An antibody Fv against a Pseudomonas DUF7683 domain-containing protein

The binder covers a surface of this Pseudomonas DUF7683 domain-containing protein made of a helix, the loop that follows it and a neighboring strand, where charged and hydrophobic side chains lie close together. Every structure and binding effect described here is computed, and none is measured.

Target sequence: MRYFLEAFDNETEFLLFKIEVSESYAGDLAKIMGWTEVQHGIEGYDLTEQQLLAIEGIVGRTLRDPGYTFQLTCNG

Starting Fv: VH: QVQLVQSGAEVKKPGASVKVSCKASGYTFTRHAMHWVRQAPGQGLEWMGEIFPYFDKTNYNEKFKSRVTMTRDTSTSTVYMELSSLRSEDTAVYYCAREKPLFRLDLWGQGTTVTVSS VL: DIQMTQSPSSLSASVGDRVTITCRASQGIDFALAWYQQKPGKAPKLLIYSASKLQTGVPSRFSGSGSGTDFTFTISSLQPEDIATYYCQQGLGSTWTFGQGTKLEIK

Heavy- and light-chain residues carry the prefixes H: and L:, and target residues have none. Numbering is sequential along each chain. Each mutant is compared with the parent, the best design so far.

L:D30P replaces a CDR-L1 aspartate that lies against Phe17 and hydrogen-bonds to the backbone of Lys18. The mutant ranks far lower than the parent. No reliable pose emerges, so the cause is uncertain, but proline cannot offer the same hydrogen bonding and may distort the loop.

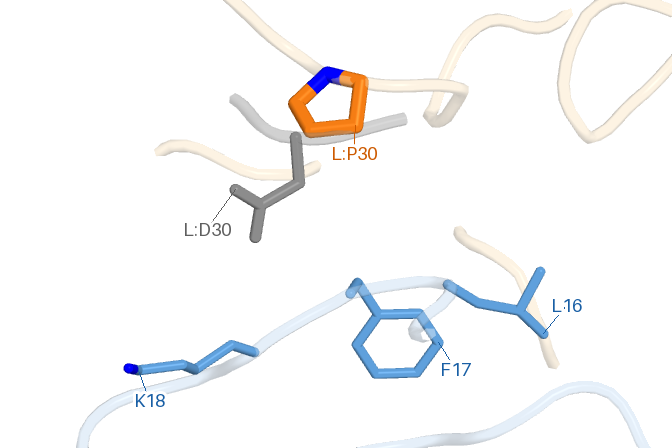
L:D30P beside Leu16, Phe17 and Lys18, with the old side chain gray, the new one orange and target residues blue. Throughout, dashed lines are the polar contacts of just the one model drawn; the description keeps to bonds found in a majority of the models.

H:R31E reverses the charge of a CDR-H1 arginine that forms a salt bridge with Glu56 but sits near the positive Arg64. The substitution is predicted to diminish binding. The glutamate only grazes Thr62 and Arg64, apparently giving up a salt bridge without gaining another.

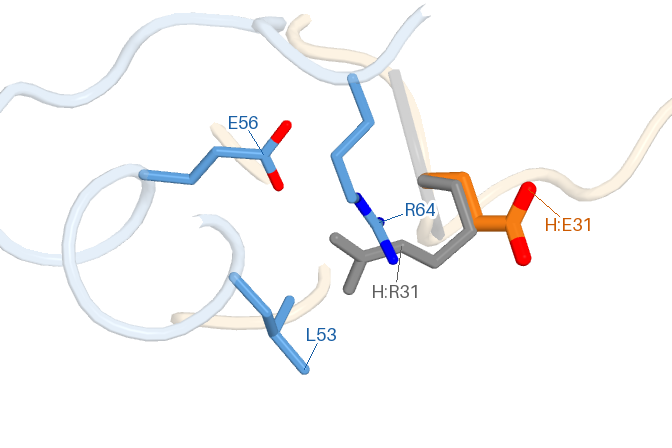
H:R31E with Leu53, Glu56 and Arg64.

H:A33V enlarges a CDR-H1 residue whose backbone hydrogen-bonds to Thr62. This mutant scores above the parent and takes its place. Valine keeps the hydrogen bond and adds packing against Arg61, probably filling space that alanine leaves empty. Nearby contacts shift too: H:His32 now meets Thr62, and H:Arg31 and H:Tyr54 reach Leu53.

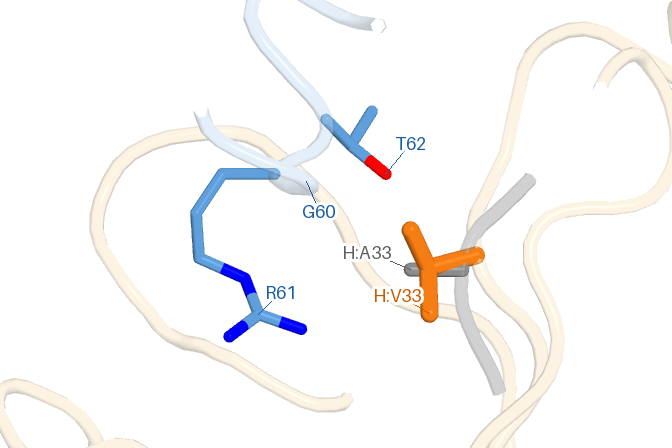
H:A33V with Gly60, Arg61 and Thr62.

In CDR-H2, H:Y54R exchanges the tyrosine resting on Leu53, in the target's helix. It is predicted to be tolerated, with no gain, and the parent stays. Arginine only brushes Leu53, which suggests that the ring's contact contributes little.

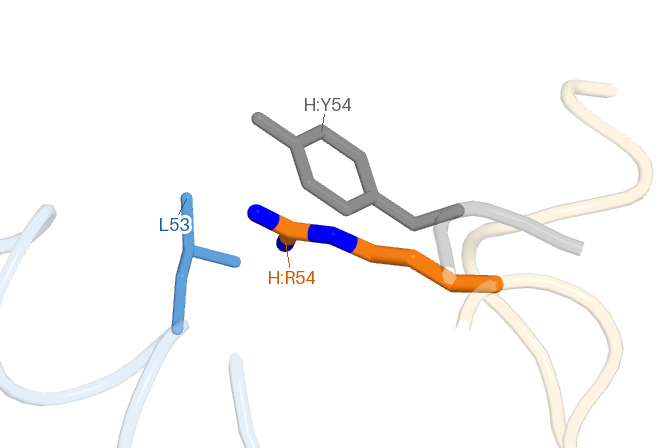
H:Y54R next to Leu53.

H:D56N removes the charge from a CDR-H2 residue with no lasting target contact. The ranking is essentially unchanged. Asparagine also stays clear of the target, so the charge probably has little to act on.

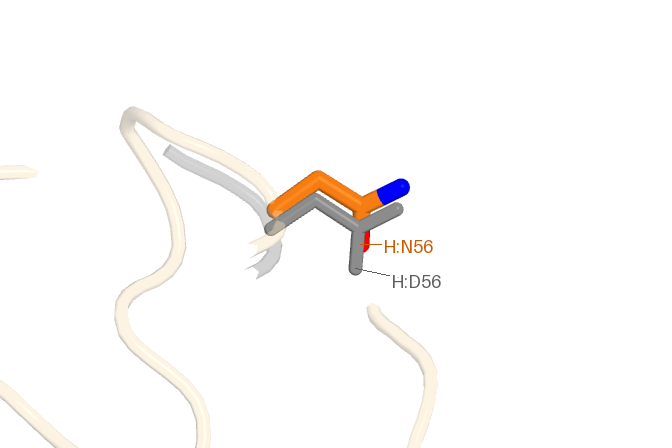
H:D56N, with no target residue near enough to draw.

H:Phe52, also in CDR-H2, lies over Glu56 and Gly60, and H:F52E turns it into an acid. The result is computed to be highly unfavorable. Glutamate finds no stable contact. A flat ring can settle against the backbone that a glycine exposes, whereas a carboxylate prefers water and may be repelled by Glu56.

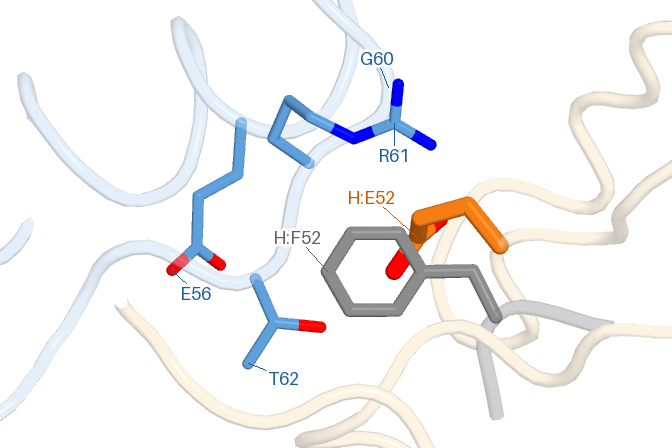
H:F52E with Glu56, Gly60, Arg61 and Thr62.

H:H32Y puts a larger ring in place of the CDR-H1 histidine touching Thr62. The mutant scores level with the parent and is not kept. Tyrosine makes the same contact, so either ring seems to serve.

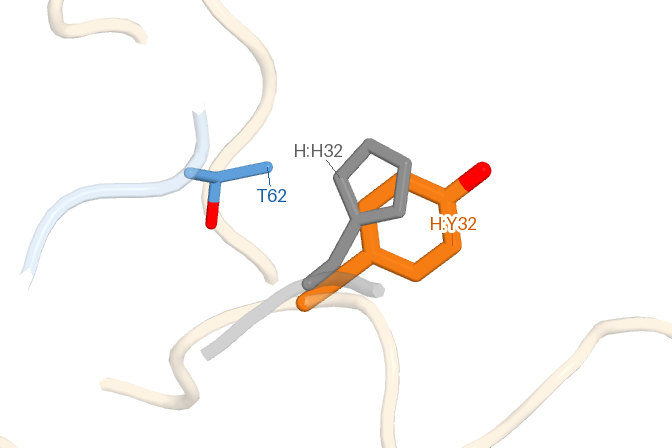
H:H32Y next to Thr62.

In CDR-H3, H:P101F replaces a proline nestled among Phe17, Thr62, Leu63 and Tyr68. The substitution is predicted to be severely damaging. Phenylalanine lies instead against Arg64, Asp65 and Pro66, and the backbone hydrogen bond from H:Val33 to Thr62 disappears. The ring is probably too large for the proline's niche.

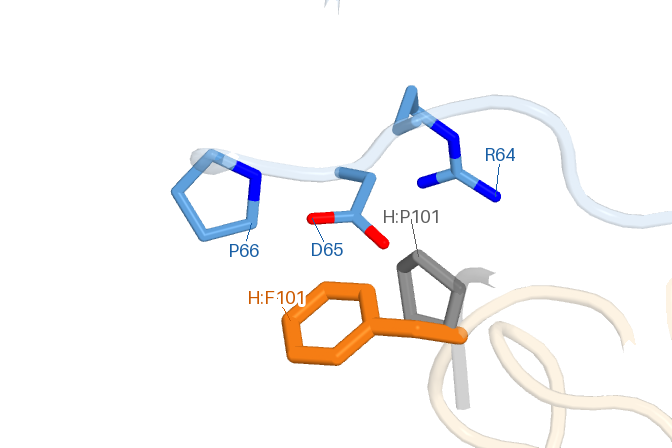
H:P101F with Arg64, Asp65 and Pro66, the old binder overlaid on the new pose.

H:R31D changes the arginine that, in the present parent, pairs with Glu49 and Glu56, touches Leu53 and remains near Arg64. The mutant ranks about the same, and arginine stays. Aspartate forms a salt bridge with Arg64, which may repay the lost contacts. Glutamate, tested in the earlier parent, made no such bridge.

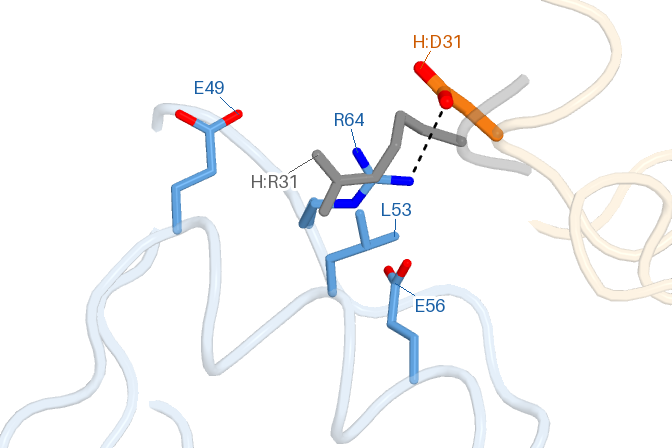
H:R31D with Glu49, Leu53, Glu56 and Arg64.

H:L102F makes an aromatic residue of the CDR-H3 leucine that leans on Phe17. Predicted binding hardly moves, and the parent is retained. The ring touches Ala7, Leu16, Phe17 and Tyr68, so this hydrophobic patch has room for it, but the contacts do not explain why wider coverage brings no gain.

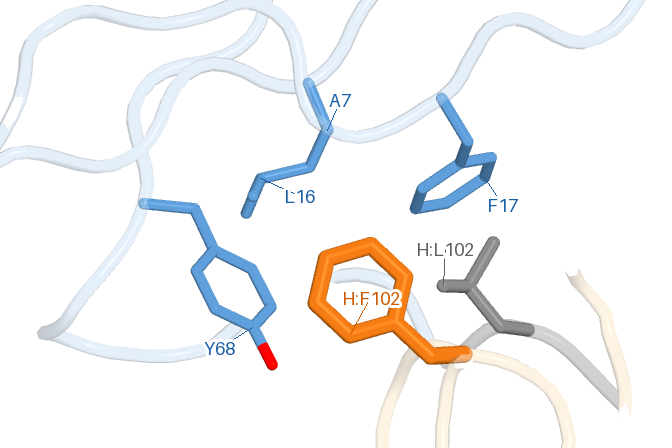
H:L102F with Ala7, Leu16, Phe17 and Tyr68.

H:K100R swaps one base for another where CDR-H3 forms a salt bridge with Asp65. It is computed to be neutral and is not carried forward. Arginine preserves the bridge, which presumably makes the two interchangeable.

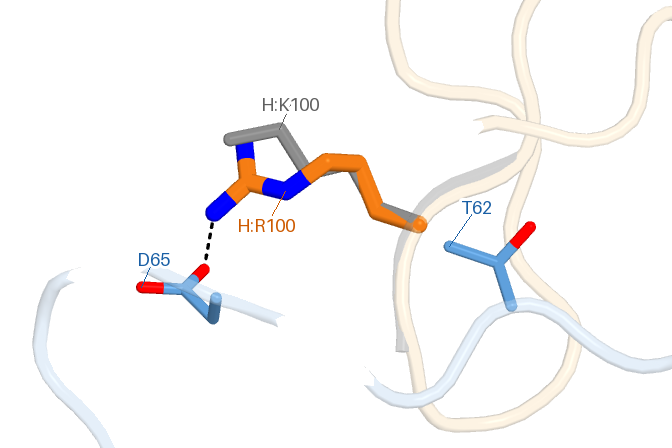
H:K100R with Thr62 and Asp65.

H:F55R replaces the CDR-H2 ring that spans Leu53, Glu56 and Gly57 on the helix. The mutant scores far below the parent. Of those residues arginine touches only Gly57, and H:Lys57 loses its hydrogen bond to that glycine's backbone. Despite the nearby acid, this site appears to need a broad nonpolar face.

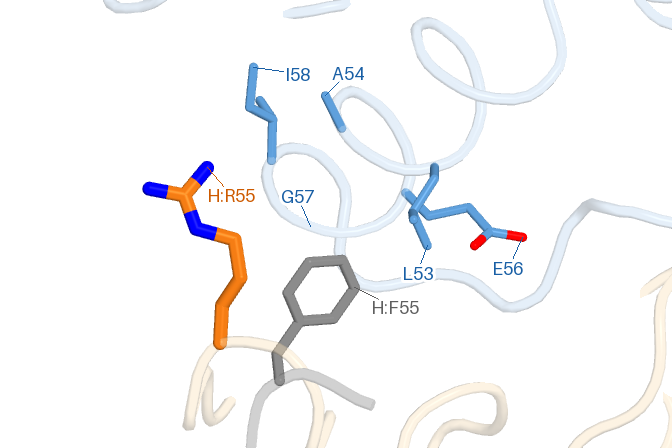
H:F55R with Leu53, Ala54, Glu56, Gly57 and Ile58.

H:P101T brings a small polar side chain to the proline's place among Phe17, Thr62, Leu63 and Tyr68. It is predicted to diminish binding sharply. Threonine hydrogen-bonds to Asp65 but gives up the proline's contacts, and the salt bridge between H:Glu50 and Arg61 is lost. Since both a large and a small replacement fare badly, proline's shape and rigidity probably matter.

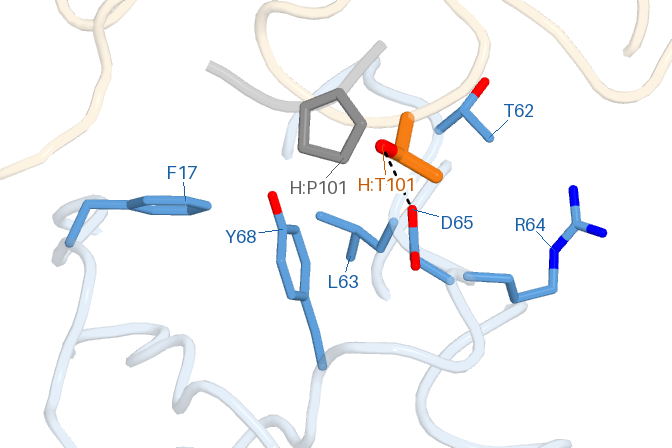
H:P101T with Phe17, Thr62, Leu63, Arg64, Asp65 and Tyr68.

H:Y54P introduces proline where the tyrosine meets Leu53. This mutant ranks lower than the parent. Proline makes no lasting contact, H:Arg31 and H:Phe55 leave Leu53, and H:Lys57 loses its hydrogen bond to Gly57. Because arginine is tolerated here, a disturbed loop is a likelier cause than the missing ring.

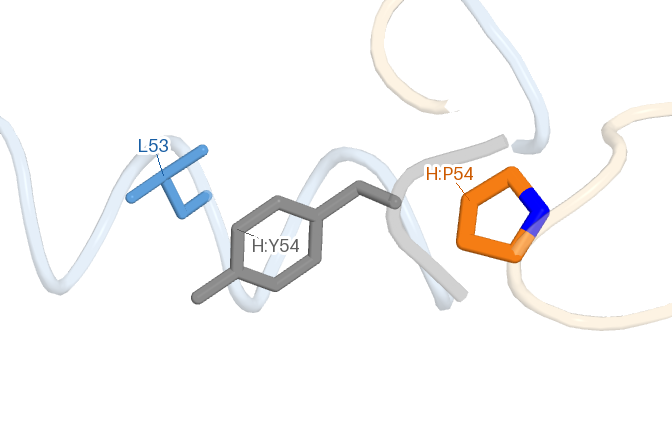
H:Y54P next to Leu53.

H:F103L trims a CDR-H3 phenylalanine that rests against Arg61 in the parent. The substitution is predicted to boost binding, and the mutant becomes the parent, with H:Val33 retained. Leucine touches both Phe17 and Arg61, while H:Pro101 gains contact with Asp65, H:Leu102 with Leu16 and L:Asp30 with Phe17. The smaller side chain may let the loops sit closer to the target.

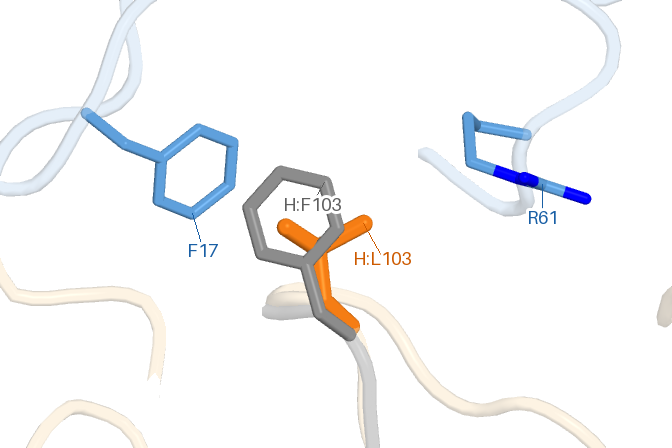
H:F103L with Phe17 and Arg61, the old binder overlaid on the new pose.

H:E99Q neutralizes a CDR-H3 glutamate that lies against Arg61 and Thr62, forming a salt bridge with the first and a hydrogen bond to the backbone of the second. It is computed to be strongly unfavorable. The model yields no dependable pose, but since glutamine is nearly the same size, the lost charge is the likely cause.

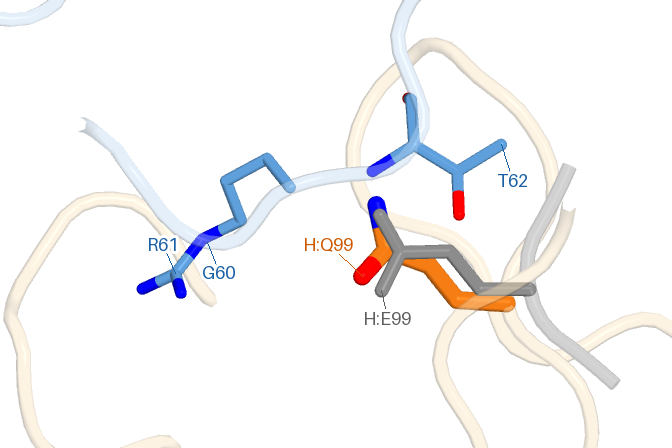
H:E99Q with Gly60, Arg61 and Thr62.

H:R31Q removes the charge of the arginine, which now pairs with Glu49 and lies against Arg64. The mutant scores on a par with the parent and is not adopted. Glutamine still touches Arg64, though H:Lys100 loses its bridge to Asp65. Relief from repulsion may offset the lost attraction.

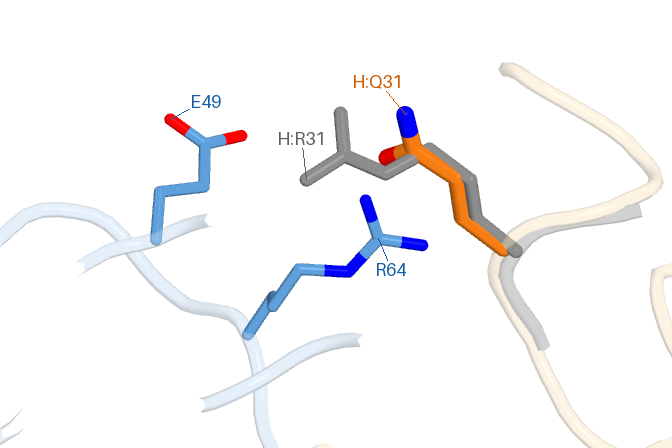
H:R31Q with Glu49 and Arg64.

L:A32I adds bulk to a CDR-L1 alanine in contact with Phe17. The substitution is predicted to be very damaging. Isoleucine holds no steady target contact, and the heavy chain loses contacts too, including the packing of H:Glu99 on Arg61 and H:Pro101 on Asp65. The larger side chain probably does not fit and shifts the pose.

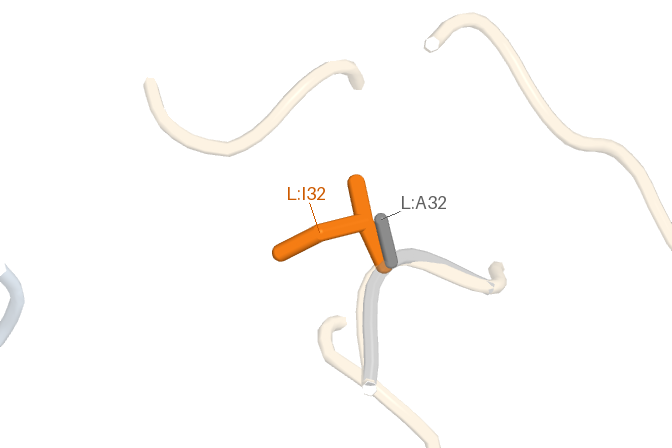
L:A32I, with the old binder overlaid on the new pose and no target residue near enough to draw.

The best design carries H:A33V and H:F103L. It ranks far higher than the starting Fv, and its interface is predicted with confidence.

Final Fv: VH: QVQLVQSGAEVKKPGASVKVSCKASGYTFTRHVMHWVRQAPGQGLEWMGEIFPYFDKTNYNEKFKSRVTMTRDTSTSTVYMELSSLRSEDTAVYYCAREKPLLRLDLWGQGTTVTVSS VL: DIQMTQSPSSLSASVGDRVTITCRASQGIDFALAWYQQKPGKAPKLLIYSASKLQTGVPSRFSGSGSGTDFTFTISSLQPEDIATYYCQQGLGSTWTFGQGTKLEIK

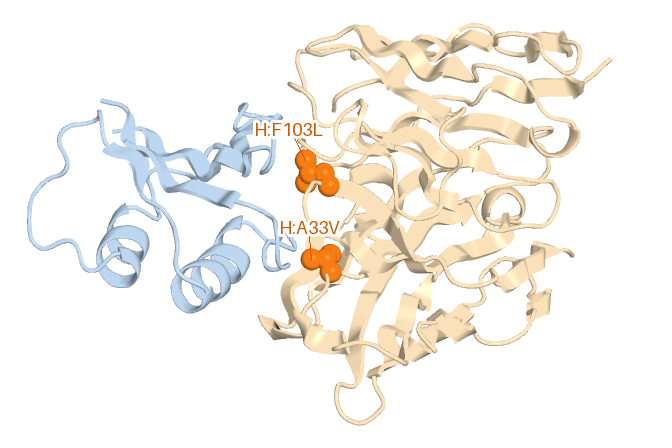
The final complex, with the target pale blue, the binder pale orange and the side chains of H:A33V and H:F103L as orange spheres.

The predictions favor a binder built around Arg61 and Thr62 in the target's loop. Arg61 is paired with acids at H:50 and H:99, and even glutamine is a poor substitute at H:99. It is flanked by L:Trp96 and by moderately sized aliphatic side chains, valine at H:33 and leucine at H:103. Proline at H:101 fits against Thr62 and Leu63, and aromatic rings at H:52 and H:55 cover the helix and adjoining Gly60. Around Phe17, the models favor aspartate at L:30, a small residue at L:32 and either leucine or phenylalanine at H:102.

There is more freedom at H:31, H:32, H:54, H:56 and H:100, though no substitution tested there is predicted to be advantageous. The predictions argue against charges in place of the rings at H:52 and H:55, proline at L:30 or H:54, replacing H:Pro101, extra bulk at L:32, and an acid at H:31 that finds no partner.